Nanobody mutations against a HicA family toxin

The target is an addiction module toxin of the HicA family: MPKLKRISGEEAIKRLEKLGFKQIRRRGSHVVLKKQTSEGEIGCVVPLHKELAIGALRGILKQAKLTVEEFSKV

The starting nanobody, numbered sequentially along its chain, is: QVQLVETGGGLVQPGGSLKLSCAASGSIANANAVGWYRQAPGKQRELVATMFIGGATSSEDSVKGRFTISRDNAKNTVYLQMNSLKPEDTAVYYCNALIIRRYIYEYWGQGTQVTVSS

This is the structural model for those sequences.
Amino acid sequence: MPKLKRISGEEAIKRLEKLGFKQIRRRGSHVVLKKQTSEGEIGCVVPLHKELAIGALRGILKQAKLTVEEFSKV
Amino acid sequence: QVQLVETGGGLVQPGGSLKLSCAASGSIANANAVGWYRQAPGKQRELVATMFIGGATSSEDSVKGRFTISRDNAKNTVYLQMNSLKPEDTAVYYCNALIIRRYIYEYWGQGTQVTVSS
């Protein structure tokens, strides 16, 4: 079972983009991303921390409606 | 429309504790993120702690282990417990809620002053 690693906010954004999310707004402290799906828009927020704790990553994935497996494969 | 009001700031000695409260006029239970920011004189506002949908949290390295974000959905209130306060924690602390729908809705409180001084 793949496990989440601590990664930066910028790395998390790159992975989300590979999974179909687009950056909608970037501020100094965070980025808002959205993805279009057949069931509507999904939005998430990524803090621009140098290192995101595993709990923060899980929270982001919950917003993004992604599994750890999906996120880990990118 | 959501309005956020912070309370609980004040003057405290180094090593002391404060608990900040942020009362919301509308529901923030489903906000994508709620959080606390701070701004020291002459500096840019910085993110201190964030809570996501589902209760997961994140905080800046400089406050990790000392500050804890929490909330009480029944009271529609977000908290920041600040322990082991240092002079460098002196700032105006702002509550923030971010709701992402068709539009991006971002709400800020007026801020509450925290001063850590001998």
């Amino acid at each position: 079972m793949p496990k989440l690693k601590r990664i930066s906010g910028e790395e998390a954004i790159k992975r989300l983009e590979k999974l179909g999310f687009k950056q909608i707004r970037r501020r100094g402290s965070h980025v808002v991303l959205k993805k279009q799906t057949s069931e509507g828009e999904i939005g998430c927020v990524v803090p621009l921390h140098k290192e995101l704790a595993i709990g923060a990553l899980r929270g982001i994935l919950k917003q993004a409606k992604l599994t750890v497996e999906e996120f880990s494969k990118v | 429309q959501v309005q956020l009001v912070e309370t609980g700031g004040g003057l405290v000695q180094p090593g002391g504790s404060l608990k900040l409260s942020c009362a919301a006029s509308g529901s923030i239970a489903n906000a994508n993120a709620v959080g606390w920011y701070r701004q020291a004189p002459g500096k840019q506002r910085e993110l201190v702690a964030t809570m996501f949908i589902g209760g997961a949290t994140s905080s800046e390295d400089s406050v990790k282990g000392r500050f804890t974000i929490s909330r009480d959905n029944a009271k529609n209130t977000v908290y920041l417990q600040m322990n082991s306060l240092k002079p460098e924690d002196t700032a105006v602390y702002y509550c923030n809620a971010l709701i992402i729908r068709r539009y991006i809705y971002e709400y800020w409180g007026q801020g509450t002053q925290v001063t850590v001084s001998s």

No measurements stand behind the structures or binding outcomes here; all are predictions.

Round 1 makes F52T and E106V in the starting nanobody, which serves as the baseline. Phe52 in CDR2 rests against target Pro47, Ala56, Gly59 and Ile60, and Glu106 in CDR3 forms salt bridges with target Arg25 and Arg27. The pair is predicted to impair binding and is dropped. The variant cannot be placed reliably on the target. Lost hydrophobic surface, lost charge or both could be responsible.

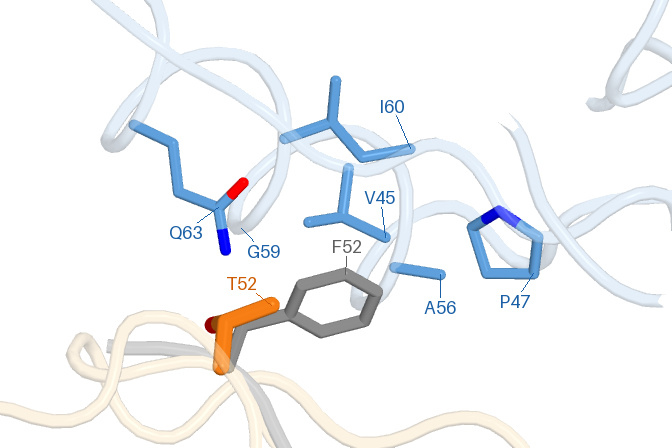
F52T, laid onto the earlier design's pose near target Pro47, Ala56, Gly59 and Ile60, with the old side chain gray, the new one orange and target residues blue. Here and below, any dashes link polar atoms that lie close in one sampled model; some don't hold up in repeat predictions, and the text doesn't count them.

Round 2 combines I104Q with E106Q. Ile104 in CDR3 lies against target Ile24, Arg25 and Val32, close to the Glu106 salt bridges. Computed binding goes down, so the baseline stays. No dependable pose emerges. Glutamine brings a polar amide to a largely nonpolar contact at 104 and removes the charge at 106, and either may hurt.

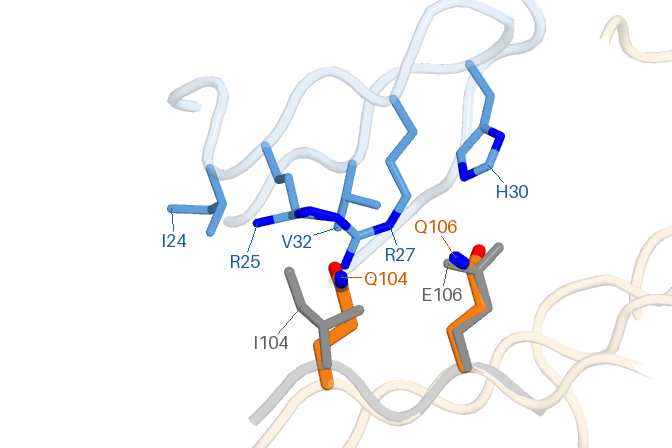
I104Q and E106Q with target Ile24, Arg25, Arg27 and Val32.

Round 3 tries F52L and I104V, at the CDR2 contact around target Pro47 and the CDR3 contact around target Val32. The combination is predicted to be neutral and is not kept. Binder Leu52 holds the old contacts except Gly59, and Val104 no longer reaches Ile24. Nanobody Leu47 and Thr50 gain contacts with target His30, while Asn32, Leu98 and Ile100 each lose some contact. Smaller aliphatic residues seem tolerable here, though a gain and a loss could be cancelling.

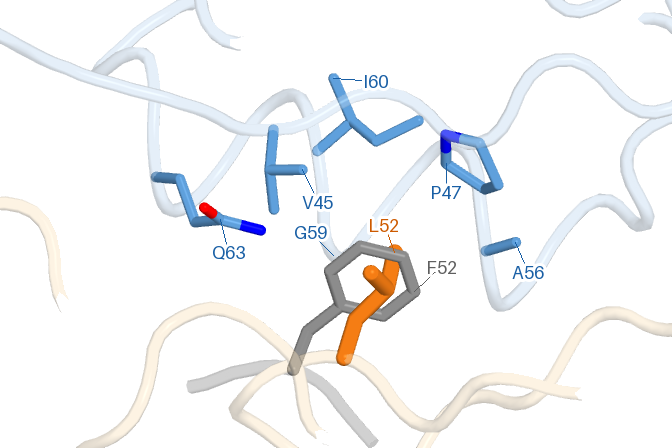
F52L with target Pro47, Ala56, Gly59 and Ile60.

Round 4 makes E106W alone, replacing the partner of target Arg25 and Arg27. It is expected to reduce affinity and is discarded. The binding mode becomes uncertain. Tryptophan can stack against arginine, but that apparently does not substitute for a negative charge.

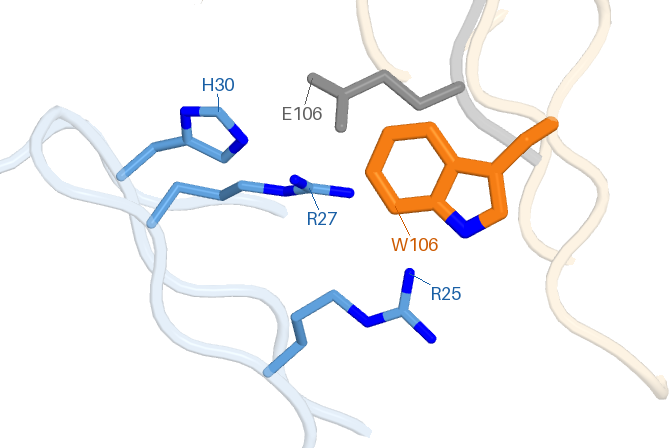
E106W beside target Arg25, Arg27 and His30.

Round 5 pairs S58P with I100Y. Ser58 in CDR2 hydrogen bonds to target His49, and Ile100 in CDR3 sits against target Val32, Lys34, Gly43 and Cys44. These mutations are predicted to be deleterious and are left behind. With no trustworthy pose, the cause is open: proline lacks the serine hydroxyl and constrains the backbone, while tyrosine may crowd the target's strands.

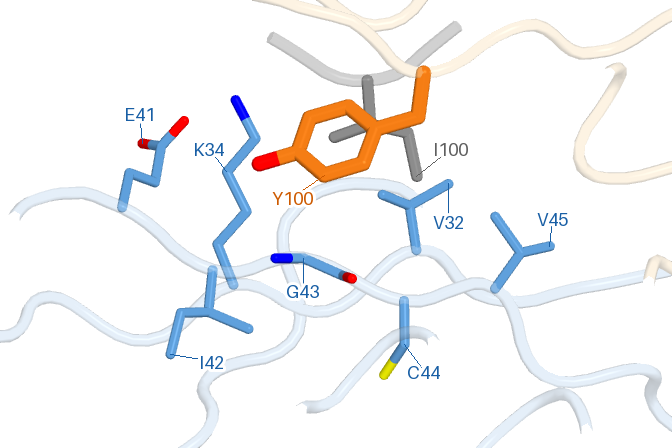
I100Y with target Val32, Lys34, Gly43 and Cys44.

Round 6 introduces I53L and L98I. Ile53 in CDR2 only grazes target Lys62 and Gln63, and Leu98 in CDR3 touches target Val45. Computed binding goes up, and this design becomes the baseline. Leu53 remains peripheral, while Ile98 touches target His30 as well as Val45. Nanobody Asn32 now bonds to target Gln63 through its side chain instead of its backbone. Isoleucine's branching may fit the strand surface better, but the two mutations are not separated.

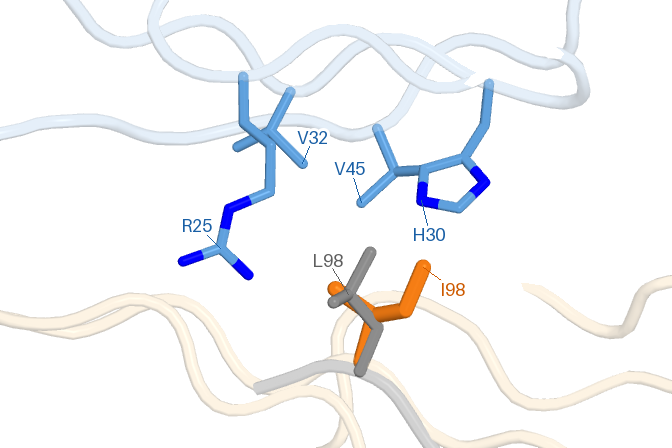
L98I with target His30, Val32 and Val45.

Round 7 makes G54E in CDR2, where the glycine just brushes target Lys62. The mutation is predicted to impair binding and is not retained. No convincing complex forms in the model, despite the nearby opposite charge. The loop may need a backbone shape that glycine adopts more easily.

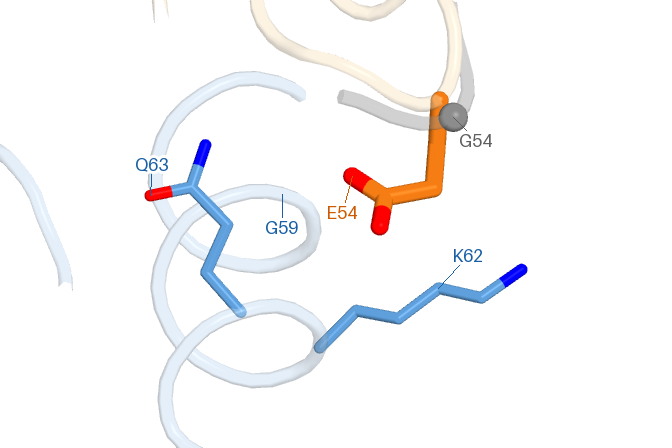
G54E near target Gly59, Lys62 and Gln63.

Round 8 tests N32Q with I98M. In the baseline, Asn32 in CDR1 hydrogen bonds to target Gln63 and the backbone of Gly43, and Ile98 contacts target His30 and Val45. The pair is expected to reduce affinity and is set aside. Its placement is unresolved. Both replacements are longer and more flexible, which may suit these close contacts poorly.

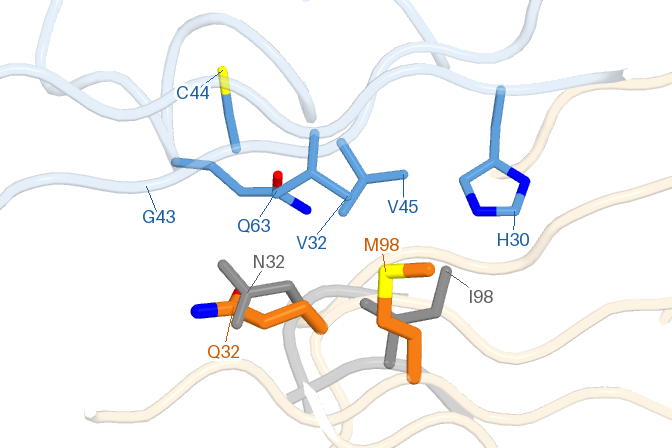
N32Q and I98M with target His30, Gly43, Val45 and Gln63.

Round 9 combines I100V and E106G. Ile100 now covers target Val32, Lys34, Gly43, Cys44 and Val45, and Glu106 has a hydrogen bond to target His30 alongside its salt bridges. Computed binding goes down sharply, and neither mutation is kept. There is no reliable pose to inspect. Valine shortens a well-surrounded side chain and glycine removes the carboxylate, so both CDR3 contacts may weaken together.

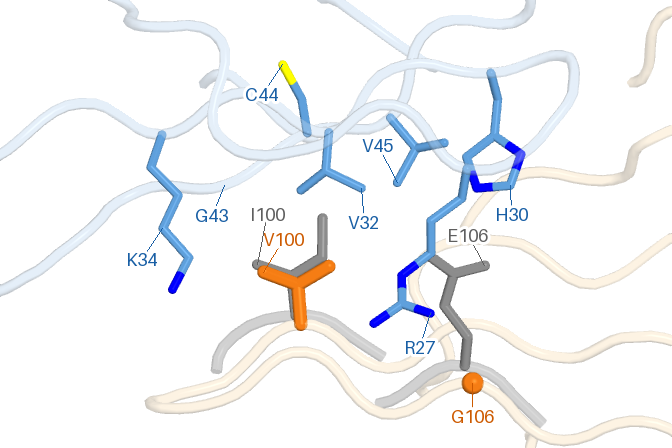
I100V and E106G with target Arg27, His30, Val32, Lys34 and Val45.

Round 10 makes L53A and R102H. Leu53 sits at the fringe by target Lys62 and Gln63, and Arg102 in CDR3 hydrogen bonds through its backbone to target Lys34. The change is predicted to be neutral, leaving the baseline in place. Ala53 has no lasting contact, His102 keeps the backbone bond, and Asn32 loses its bond to target Gly43. Neither mutated side chain appears to contribute much, which fits an edge position and a main-chain contact.

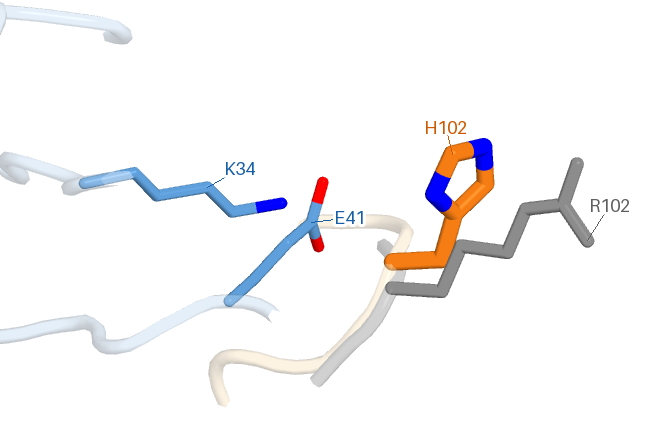
R102H with target Lys34 and Glu41.

Round 11 takes N32Q by itself, changing the residue that links target Gly43 and Gln63. It is predicted to be deleterious and is dropped. The model again finds no firm pose. Glutamine keeps the amide but adds a methylene, so reach and geometry probably matter. This mutation could account for the loss in round 8 without any effect from I98M.

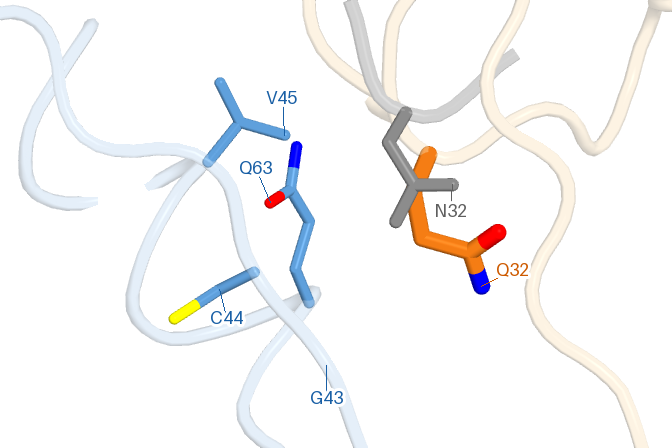
N32Q with target Gly43, Cys44, Val45 and Gln63.

Round 12 makes I100M, in the patch running from target Val32 and Lys34 to Val45. It is predicted to impair binding severely, and Ile100 stays. The variant has no well-defined position on the target. Methionine is hydrophobic and similar in volume, so the site likely needs isoleucine's particular branched shape, consistent with the losses in the tyrosine and valine variants.

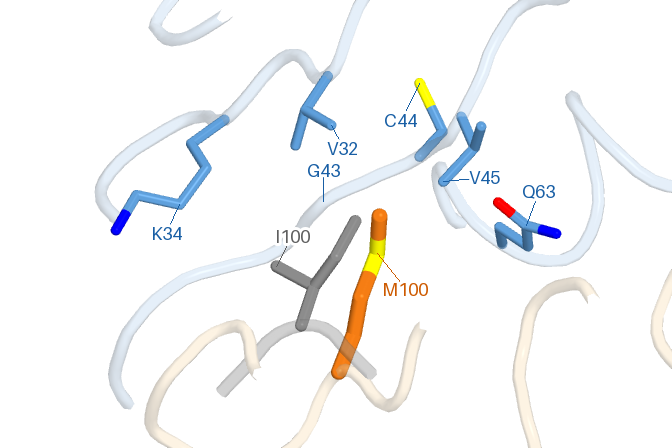
I100M with target Val32, Lys34, Gly43, Cys44 and Val45.

Round 13 tests E106T at the contact with target Arg25, Arg27 and His30. Computed binding goes down, and the baseline is unchanged. The pose is again uncertain. Threonine can hydrogen bond but is short and uncharged. Every replacement tried at 106 removes the negative charge, which is the simplest shared explanation.

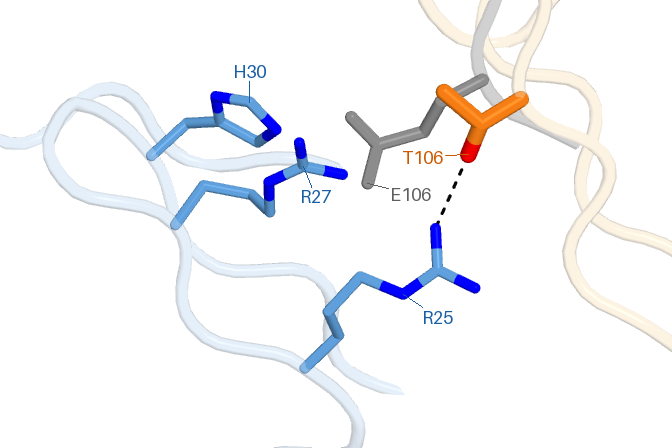
E106T beside target Arg25, Arg27 and His30.

Round 14 combines F52L with S58N. In this baseline Phe52 touches target Pro47, Ala56 and Gly59, and Ser58 makes only glancing contact with target His49 and Ala56. The pair is expected to enhance affinity and is carried forward as the new baseline. Binder Leu52 adds target Ile60. Asn58 hydrogen bonds to target His49 and the backbone of Glu51 and Ala53, and nestles against target Leu52 and Ala56. Nanobody Thr50 also engages target Pro47 and His49, while Asn32 loses Gly43 and Ile100 loses Lys34. An amide both donates and accepts hydrogen bonds, which plausibly suits this target loop, though its effect is not isolated.

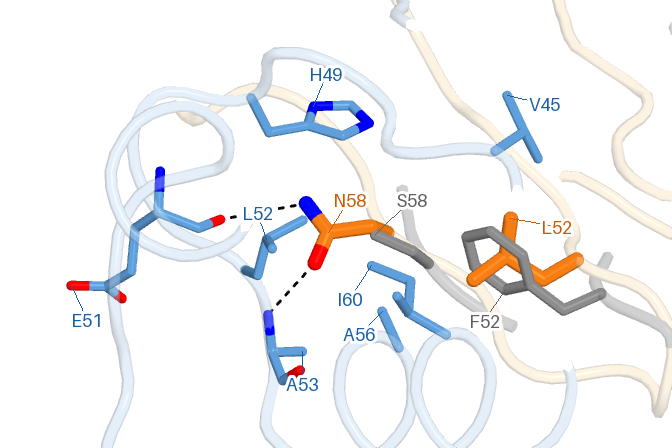
F52L and S58N with target His49, Glu51, Leu52, Ala53, Ala56 and Ile60.

Round 15 makes L52Y and I104F. Binder Leu52 lies between target Pro47 and the helix carrying Ala56, Gly59 and Ile60, and Ile104 contacts target Ile24, Arg25 and Val32. The pair is predicted to be strongly deleterious and is discarded. No credible pose results. Phenylalanine is accommodated at 52 in earlier designs, so a ring alone is an unlikely explanation there; the added hydroxyl, or the bulk at 104, may be at fault.

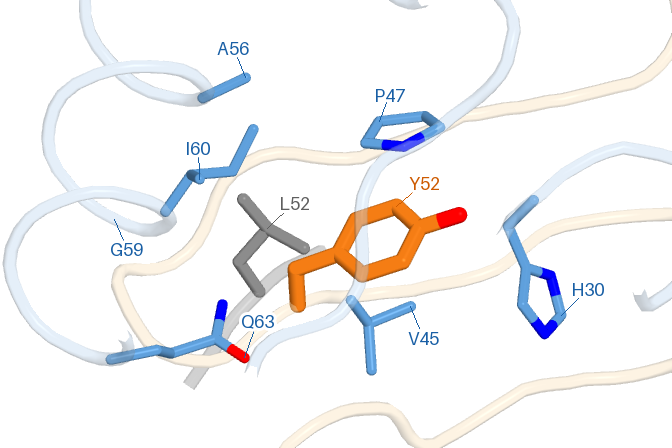
L52Y with target Pro47, Ala56, Gly59 and Ile60.

Round 16 tries N58D and I98L. Asn58 bonds to the target loop from His49 to Ala53, and Ile98 touches target His30 and Val45. The mutations are expected to reduce affinity, so both are rejected. Asp58 keeps the bonds to His49 and Ala53 but loses the one to the Glu51 backbone, and Leu98 loses His30. Smaller shifts occur at nanobody positions 33, 47, 50 and 52. Aspartate's side chain cannot donate to a backbone carbonyl, and leucine gives up the contact gained in round 6, so both may contribute.

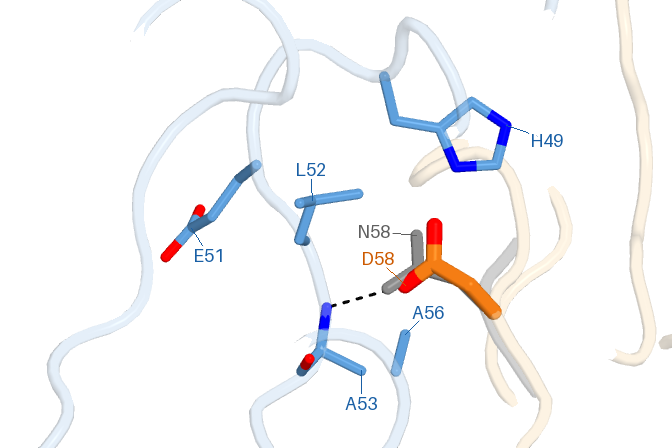
N58D with target His49, Glu51, Leu52, Ala53 and Ala56.

Round 17 makes I99W in CDR3, where the isoleucine has no persistent contact with the target. The mutation is predicted to improve binding and joins the baseline. Trp99 makes no lasting contact either, and the only addition is a hydrogen bond from framework Glu60 to the backbone of target Lys50. The contacts do not clearly explain the gain, though tryptophan might steady CDR3.

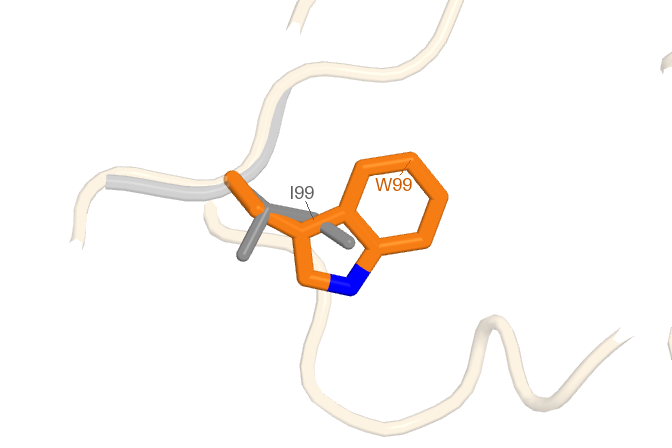
I99W, with no target residue close enough to be drawn.

Round 18 pairs A56L with I104N. The nanobody's Ala56, in CDR2, skims the target's Gly55 and Ala56, and Ile104 rests on target Ile24, Arg25 and Val32. Computed binding falls steeply, and the baseline holds. The complex cannot be modelled with confidence. Leucine may crowd the helix, and asparagine, like glutamine earlier, puts a polar group on a nonpolar patch.

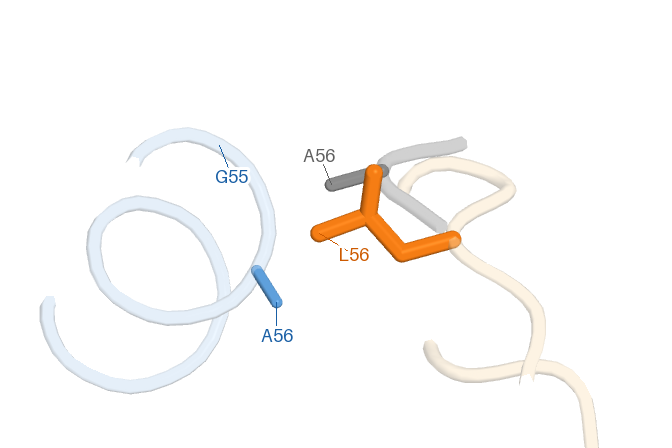
Nanobody A56L facing target Gly55 and Ala56.

Round 19 makes L52F and N58S, restoring the starting residues where the baseline contacts the target's Pro47, helix and His49 loop. This is predicted to impair binding heavily and is not kept. Phe52 misses target Ile60, and Ser58 touches only target Ala56, with no hydrogen bonds to the loop. Nanobody Asn32, Leu47 and Thr50 also lose contacts, while Ile100 and Glu106 gain a little. The result supports round 14 and suggests that the Asn58 network matters, although the two positions again change together.

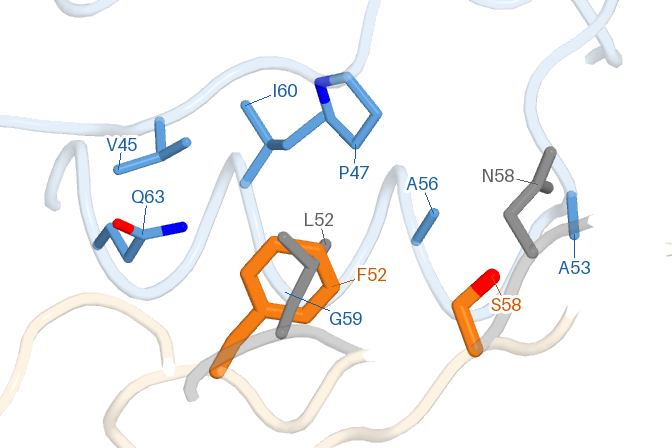
L52F and N58S with target Pro47, Ala53, Ala56, Gly59 and Ile60.

The best design overall comes from round 17 and carries F52L, I53L, S58N, L98I and I99W. Its predicted binding is far better than that of the start, with moderate confidence in the modelled interface.

Its sequence is: QVQLVETGGGLVQPGGSLKLSCAASGSIANANAVGWYRQAPGKQRELVATMLLGGATNSEDSVKGRFTISRDNAKNTVYLQMNSLKPEDTAVYYCNAIWIRRYIYEYWGQGTQVTVSS

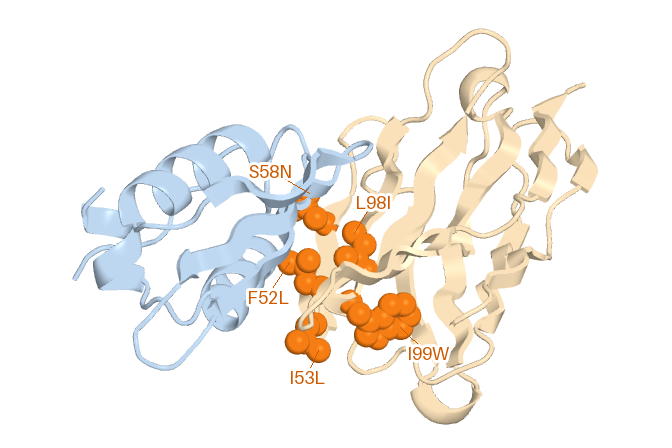
The final complex, with the target pale blue, the nanobody pale orange and side chains that differ from the start as orange spheres.

Against this target, the predictions favor a CDR3 that lays branched hydrophobic residues across the strands: Ile98 at target His30 and Val45, Ile100 over target Val32 and Gly43 to Val45, and Ile104 at target Ile24, Arg25 and Val32. They also favor a negative charge at 106 facing target Arg25. Nanobody positions 101 and 102 bind target Lys34 through the backbone, and tryptophan is preferred to isoleucine at 99 for unclear reasons.

Outside CDR3, the predictions favor Asn32 beside target Gln63, and leucine at 52 against target Pro47 and the helix, together with Asn58 bonding to the target's His49 loop. Nanobody Tyr37, Leu47, Thr50 and Glu60 support the interface around target His30 and His49 but are never varied, and position 53 appears permissive. The changes to avoid are removing the charge at 106, replacing Ile100, lengthening Asn32 and putting glutamate at 54. Polar or aromatic residues at 104, threonine or tyrosine at 52, leucine at 56 and proline or aspartate at 58 also look unfavorable, though that evidence comes only from paired mutations.